# Reading a nanobody interface: side chains against a head decoration protein

The target, a head decoration protein from Enterobacterales: MKTSERYPVTQGDVIVNYASSLFDRTEVTAPSLPADVFCGDILDSKTFALFDSSAADAGKPIINLSNMSADGKPKTLVIVDRHVVITDFALRAKDAASKKAALEALTASGDIRLAINADYFKA

The starting binder, a nanobody (VHH): QLQLVESGGGLVQAGGSLRLSCTASGSADSMGWFRQGPGKEREFVAYIKLELGSTYYADSVKGRFTISRDNAKNTLYLQMNSLKSEDTAVYYCAALETEGGMPFIVWGKGTRVTVSS

Backbone model:
Amino acid sequence: MKTSERYPVTQGDVIVNYASSLFDRTEVTAPSLPADVFCGDILDSKTFALFDSSAADAGKPIINLSNMSADGKPKTLVIVDRHVVITDFALRAKDAASKKAALEALTASGDIRLAINADYFKA
Amino acid sequence: QLQLVESGGGLVQAGGSLRLSCTASGSADSMGWFRQGPGKEREFVAYIKLELGSTYYADSVKGRFTISRDNAKNTLYLQMNSLKSEDTAVYYCAALETEGGMPFIVWGKGTRVTVSS
């Protein structure tokens, strides 16, 4: 059967190009995960839940590249850090508004750039 | 499982136009077009956020390609104008779906576009 094929999201679906050969990803240790996380998940830096821009005490958005099961133990996740061009097609947050807010925050400094036109953040 | 069926590929002269279609068997979070040229990796072309209707394009096609959808028909279109030889590729419809909390990309089988000089 070759009418359609389905594949889990991978790092190649998120990262388009590295802007610097010296540095592109980093690791963060979550004390625990509230749920399983998958490559392309935008997580809250405090809670490691899917990023929710409406949360009263939200941390910073981080783009997770690891597939990791929640089992109550500390987990080391590979995240997008800086000096990369990304595409947002395979990214997810709690909802569409949270994804938009996360990407605005992540790209604000220019260290992470979207591989799409300047109209992305217009209403 | 979501199914995607592309159509509309073919042979066209440089400077010409072609419209690709992709019919989805159900709803998806986002849909888009990717392409793979001879000896190249698959690359992003355009996508549309189905919830908001916002459209996004790779720099290489901006101003020449237009993505659109007909929600009633679950059909995604890619209008390709001012075609160049470097646009020769297999064009894939893609959709993002979630199953069991896990995100997946669904790929169509592709439709071939050949741009002749």

The site spans two main stretches of the target. Near its N terminus, a strand from S4 to P8 offers backbone hydrogen bonds and the positive charge of R6. Further along, a loop presents acidic D88, aromatic F89 and basic R92. Target F38 and the segment from I116 to Y120 add more surface.

Residues are numbered sequentially along each chain, not by an antibody scheme. Every structure and every effect on binding described here is predicted by computation, not measured. Each variant is compared with the parent, the best design so far, and its change is kept only if it scores above that parent.

## CDR1 and the target's F89 loop

What does S30→R do in the binder's CDR1?

Result: The variant scores above the start and becomes the parent. Serine simply rests against target F89. Arginine keeps that contact and adds hydrogen bonds to the backbone of target F89 and L91, though it brings its charge near target K99, which is also positive. Elsewhere, binder Y57 gains a backbone hydrogen bond with target N117. These additions may contribute to the gain.

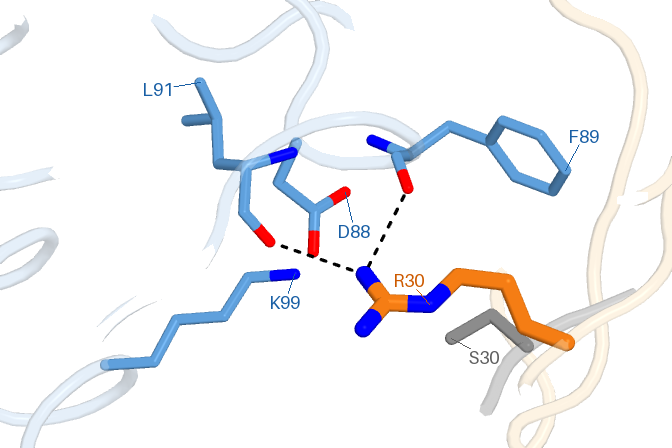
S30→R, with the old side chain in gray, the new one in orange, and target D88, F89, L91 and K99 in blue. The close-ups each come from a single predicted structure, whose polar contacts are dashed; the discussion ignores those that don't recur across predictions.

## CDR3 along the N-terminal strand

How does P103→A fare in the binder's CDR3?

Result: It scores far below the parent. Proline sits against target V9, F38 and R92, with its backbone hydrogen bonded to that of V9. The alanine variant cannot be placed reliably on the target. Proline's ring restricts the backbone, so it may hold the loop in shape as well as fill space.

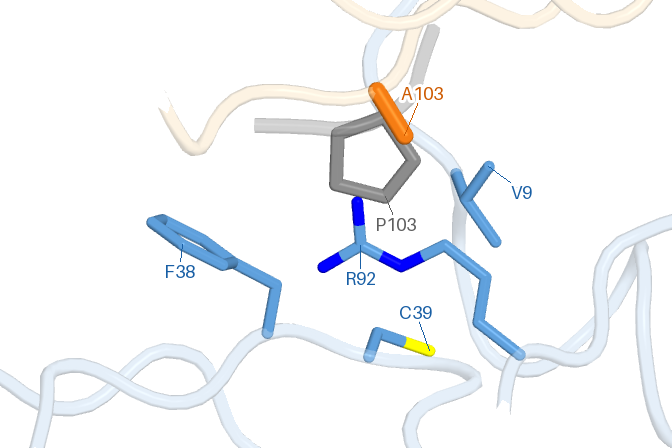
P103→A laid onto the parent's pose, with target V9, F38, C39 and R92.

What about F104→M, one step along the binder?

Result: The score is about the same. Methionine lies along target R6, Y7 and P8 as phenylalanine does, suggesting that a flexible hydrophobic chain can stand in for the ring. Some nearby contacts drop out at no evident cost, including the salt bridge from binder E99 to target R6. The parent keeps F104.

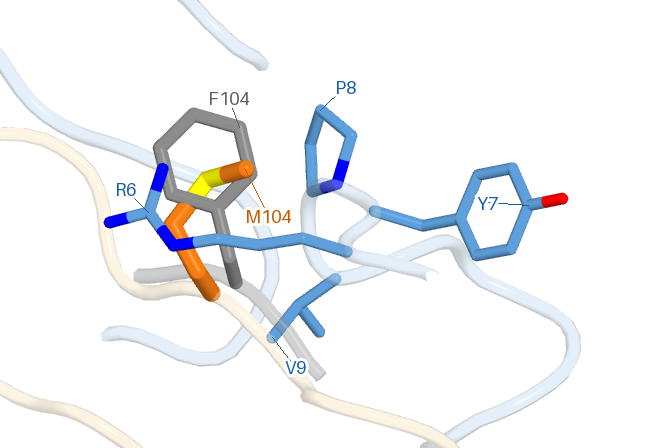
F104→M beside target R6, Y7, P8 and V9.

What happens when E97→W replaces a CDR3 acid with a large aromatic?

Result: This variant is far inferior by the score. Glutamate lies against target R6 and forms a salt bridge with it, whereas tryptophan yields no dependable model of the complex. The lost charge, the added bulk or both could be responsible.

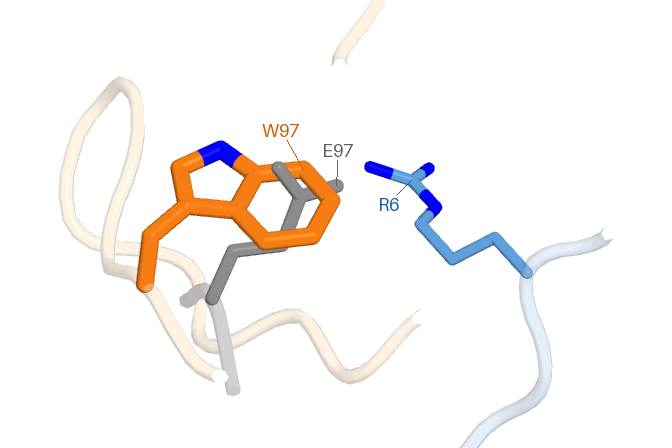
E97→W superimposed on the parent's pose, next to target R6.

How does the binder respond to F104→Y, which adds a hydroxyl to the ring?

Result: It scores about level with the parent. Tyrosine covers the same target residues, R6, Y7 and P8, and its hydroxyl finds no new partner. Nonpolar surface, shared by phenylalanine, methionine and tyrosine, seems to be what counts here.

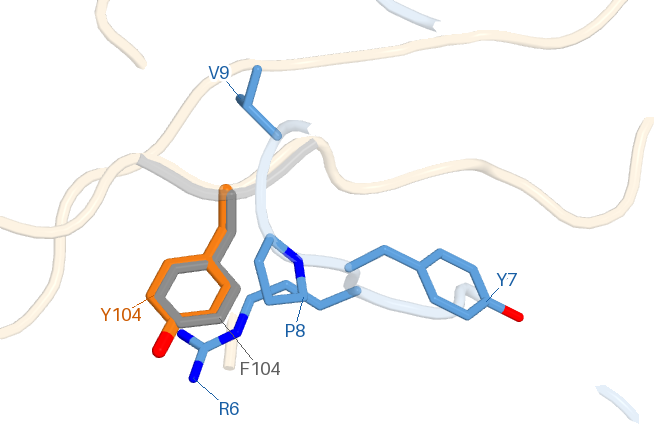
F104→Y with the target stretch from R6 to V9.

## Around target F89 and R6

What follows from A95→F, at the base of the binder's CDR3?

Result: The variant scores below the parent. Alanine only grazes target F89, and with phenylalanine the binder's placement becomes uncertain. A light contact need not mean spare room, and the ring may crowd either the interface or the binder's own loop.

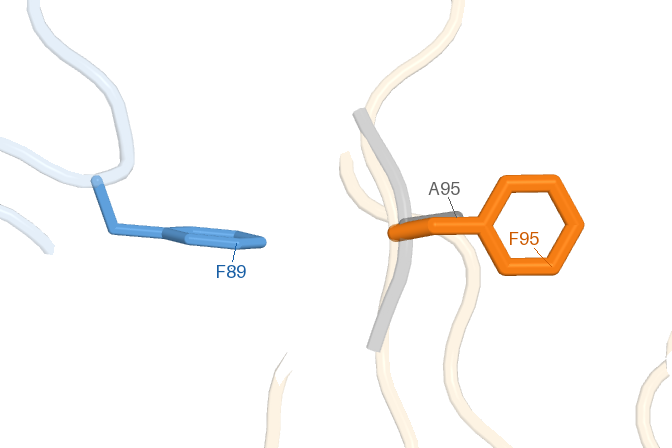
A95→F near target F89.

Back in CDR1, what does R30→A do?

Result: The score hardly moves, and R30 stays. Alanine still touches target F89, but both the hydrogen bonds to the target backbone and the like charge near target K99 are gone. Binder L96 gains contact with F89 as binder I105 loses it. Arginine's hydrogen bonds thus look dispensable, perhaps because repulsion offsets them, and they cannot alone explain its advantage over serine.

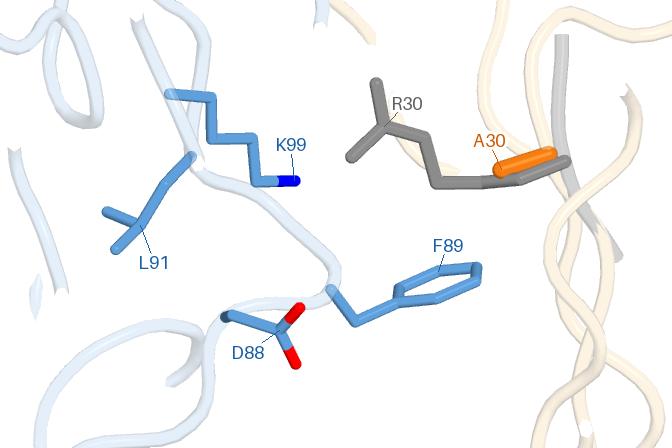
R30→A among target D88, F89, L91 and K99.

How does I105→H, a polar ring in CDR3, compare?

Result: It falls far below the parent. Isoleucine pairs its backbone with target Y7 while its side chain meets target D13 and F89, linking the strand to the loop. Histidine gives no trustworthy arrangement of the complex, possibly because a flat, polar ring fits this space poorly.

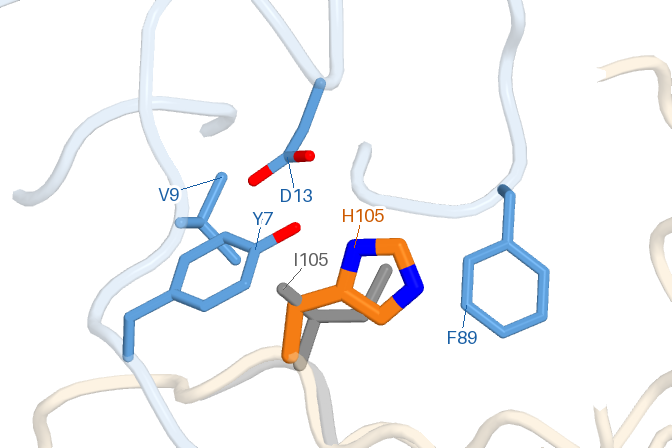
I105→H with target Y7, V9, D13 and F89.

What if E99→R reverses a charge in CDR3?

Result: By the score, the variant is far inferior. Glutamate forms a salt bridge with target R6, and the arginine variant has no reliable placement. Since F104→M loses that bridge without penalty, the likelier problem is a long, positive side chain facing the target's own arginine.

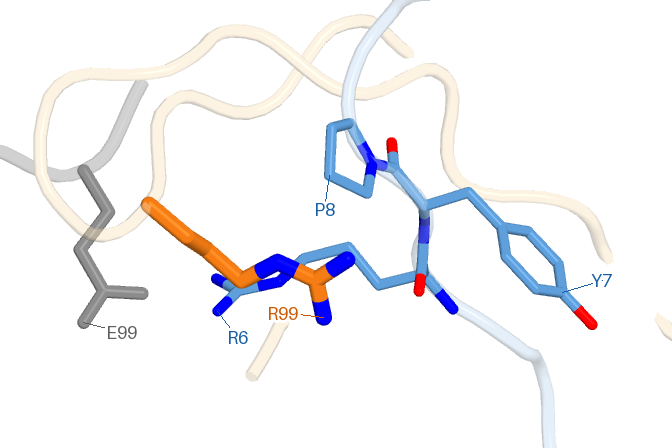
E99→R laid onto the parent's pose, with target R6, Y7 and P8.

## CDR2 at the rim

What does L52→W bring to the binder's CDR2?

Result: It roughly ties with the parent and is not kept. Leucine has no consistent contact with the target. Tryptophan reaches target A96, and binder L96 picks up target F89, but the added contact appears to be worth little.

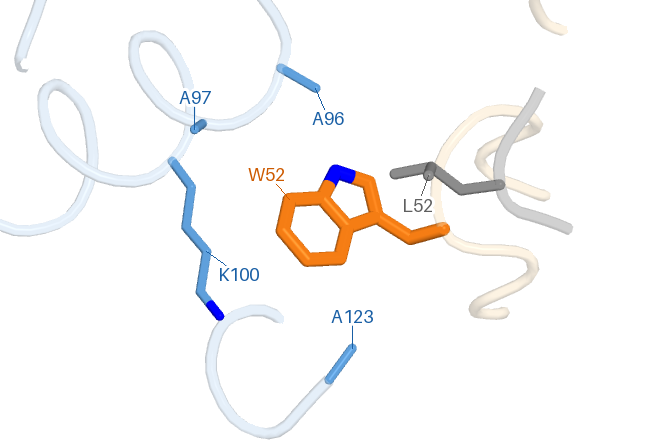
L52→W near target A96, A97, K100 and A123.

## CDR3 across target R92, F89 and F38

How does T98→E, a new acid in CDR3, fare?

Result: The score is essentially unchanged, so threonine remains. Threonine only brushes target R92, while glutamate forms a salt bridge with it. Charged groups give up favorable interactions with water when they pair, which may cancel the benefit.

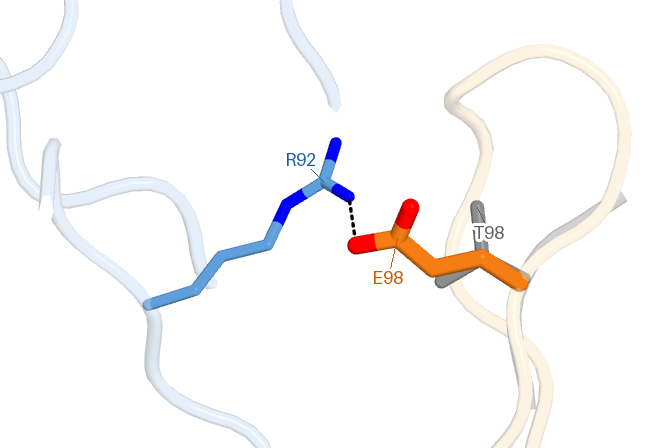
T98→E beside target R92.

What does the binder make of I105→Y?

Result: The variant scores far below the parent. Isoleucine's backbone bond to target Y7 and its contacts with target D13 and F89 give way to a complex that cannot be modelled with confidence. Taken with histidine, this suggests that rigid rings are a poor shape for the position.

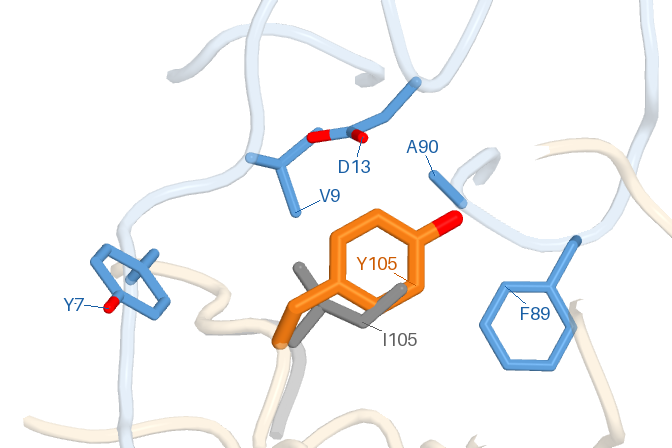
I105→Y among target Y7, V9, D13, F89 and A90.

What happens when T98→Y puts an aromatic ring in CDR3?

Result: It is far superior by the score and becomes the parent, carrying R30 with it. Where threonine hardly reaches target R92, tyrosine lies against it. An aromatic face suits arginine's flat, charged end, which could explain why tyrosine helps and glutamate does not. Other shifts may contribute: binder D59 gains a hydrogen bond to target N117 and binder L96 meets target F89, while binder P103 leaves R92.

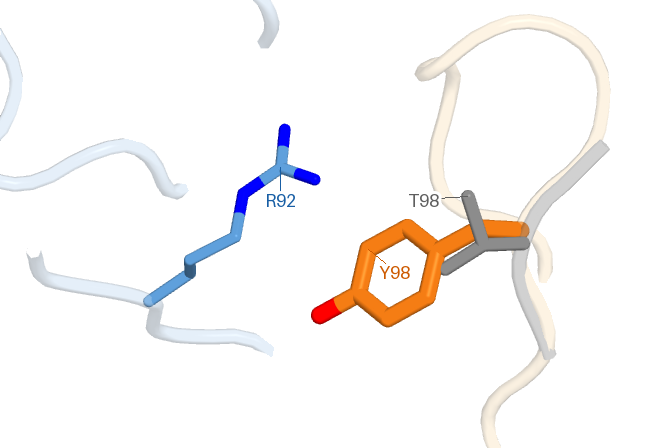
T98→Y beside target R92.

What comes of trimming a CDR3 side chain with M102→A?

Result: The variant scores above the parent, and A102 is carried forward with R30 and Y98. Methionine and alanine both touch target F38, so the contacts do not explain the gain. One possibility is that alanine does the job without a long, flexible chain having to be held still.

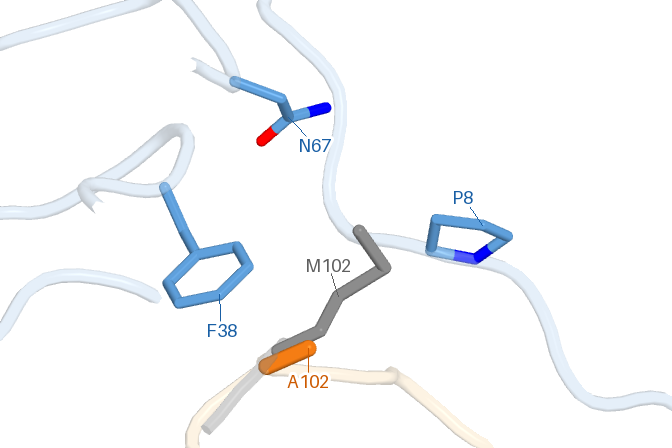
M102→A with target P8, F38 and N67.

## The target's D88 and F89 and the neighboring strand

With Y98 and A102 in place, what does R30→S do to the binder?

Result: Restoring the starting residue puts the score far below the parent's. Serine keeps the contact with target F89 but loses the hydrogen bonds to the F89 and L91 backbone, and binder D59 lets go of target N117. Alanine also lacks those backbone bonds yet ties with an earlier parent, so serine's small polar hydroxyl may itself be ill suited beside F89.

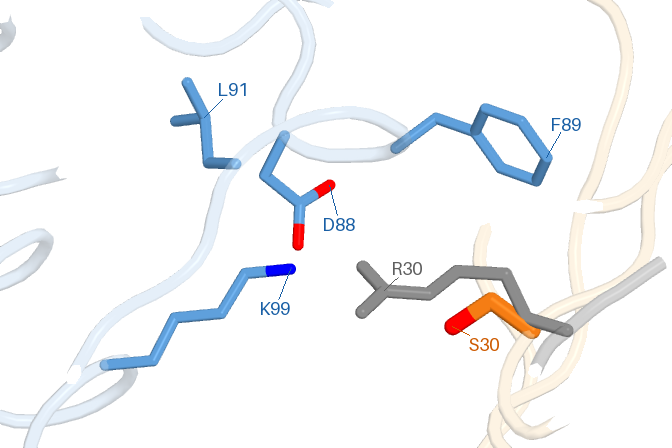
R30→S with target D88, F89, L91 and K99.

How does Y47→R fare, in the binder's framework just before CDR2?

Result: It is far inferior by the score. Tyrosine hydrogen bonds to target D88 and rests against D88 and F89. Arginine might be expected to pair with that acid, but it only skims target F121 and K122. The whole binder shifts, separating its F34 from target F89, its F44 from target I116 and its R30 from the backbone of target L91.

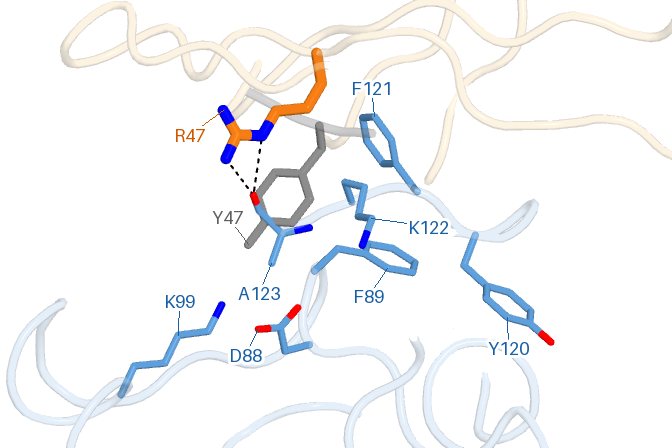
Y47→R with target D88, F89, K99 and the stretch from Y120 to A123.

What about I105→M, an unbranched chain in CDR3?

Result: Variant and parent score about alike, and I105 stays. Methionine preserves the backbone bond to target Y7 and the contacts with target V9, D13 and F89. Binder L2 gains a hydrogen bond to target S4, while binder W107 loses its packing against Y7. A pliable hydrophobic chain apparently fits where the rings do not.

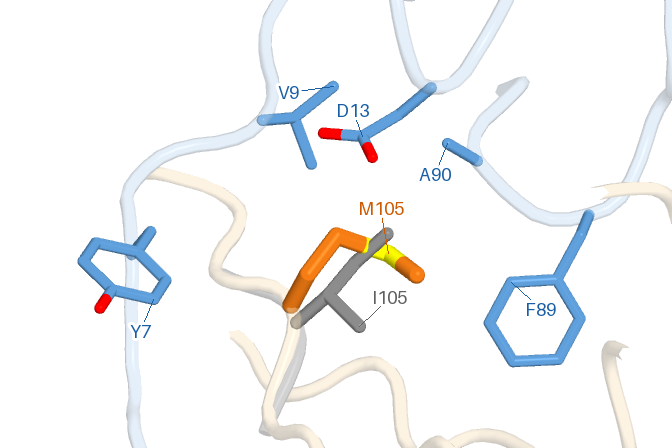
I105→M among target Y7, V9, D13, F89 and A90.

What happens when F104→E trades a CDR3 ring for an acid?

Result: The score drops far below the parent's. Phenylalanine covers target R6, Y7 and P8, whereas the glutamate variant finds no convincing placement despite the positive charge of R6. Alongside the tolerated methionine and tyrosine, this points to a need for nonpolar bulk.

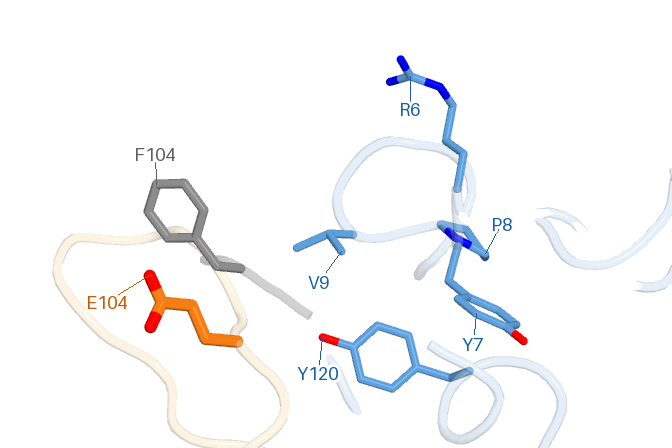
F104→E with target R6, Y7, P8, V9 and Y120.

How does Y47→V, a small hydrophobic residue in the binder's framework, compare?

Result: It scores far below the parent. Valine still touches target F89 but loses both the hydrogen bond and the packing with target D88. Binder K49 now sits near the like charge of target K99, and binder D59 loses its bond to target N117. Both replacements at this position suggest that tyrosine matters because it engages D88 and F89 together.

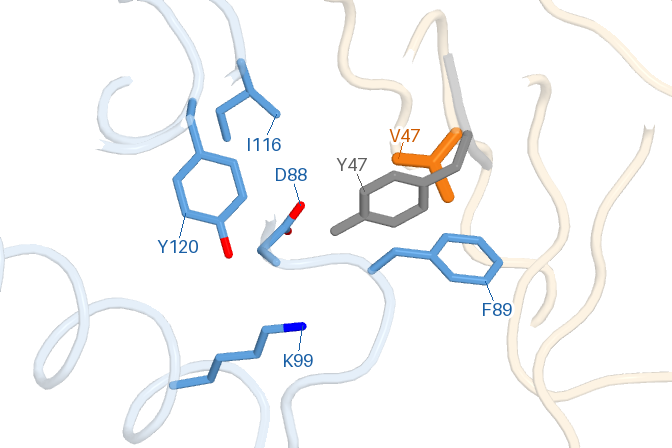
Y47→V with target D88, F89, K99, I116 and Y120.

## The interface as a whole

The best design combines S30→R + T98→Y + M102→A. It scores far above the start, and its interface is predicted with confidence.

Its sequence: QLQLVESGGGLVQAGGSLRLSCTASGSADRMGWFRQGPGKEREFVAYIKLELGSTYYADSVKGRFTISRDNAKNTLYLQMNSLKSEDTAVYYCAALEYEGGAPFIVWGKGTRVTVSS

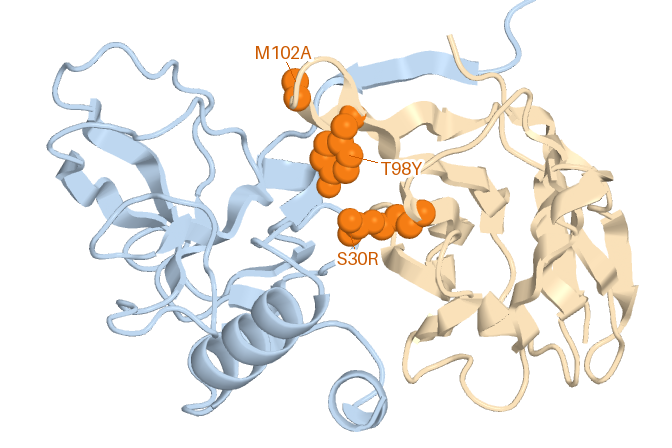
The whole final complex, with the target in pale blue, the binder in pale orange and the side chains that differ from the start as orange spheres.

Along the target's N-terminal strand, the predictions favor a CDR3 that pairs backbone to backbone, with binder P103, I105 and W107 meeting target V9, Y7 and E5. They favor proline at binder position 103, a large, mostly nonpolar residue at 104 (phenylalanine, tyrosine or methionine), and a hydrophobic chain without a ring at 105 (isoleucine or methionine). Binder E97 and E99 complement target R6.

At the target's loop, the preferred binder has tyrosine at 47 to engage D88 and F89, and tyrosine at 98 to lie against R92. Arginine suits binder position 30, with alanine comparable in the one setting tested. Alanine is favored over phenylalanine at 95 and over methionine at 102.

The binder residues to avoid, by these predictions, are serine at 30, arginine or valine at 47, tryptophan at 97, arginine at 99, alanine at 103, glutamate at 104 and aromatic rings at 105. An opposite charge nearby is not enough to justify a charged side chain: at binder positions 47, 98 and 104, the predictions favor an aromatic ring against the target's charged residue over the complementary charge.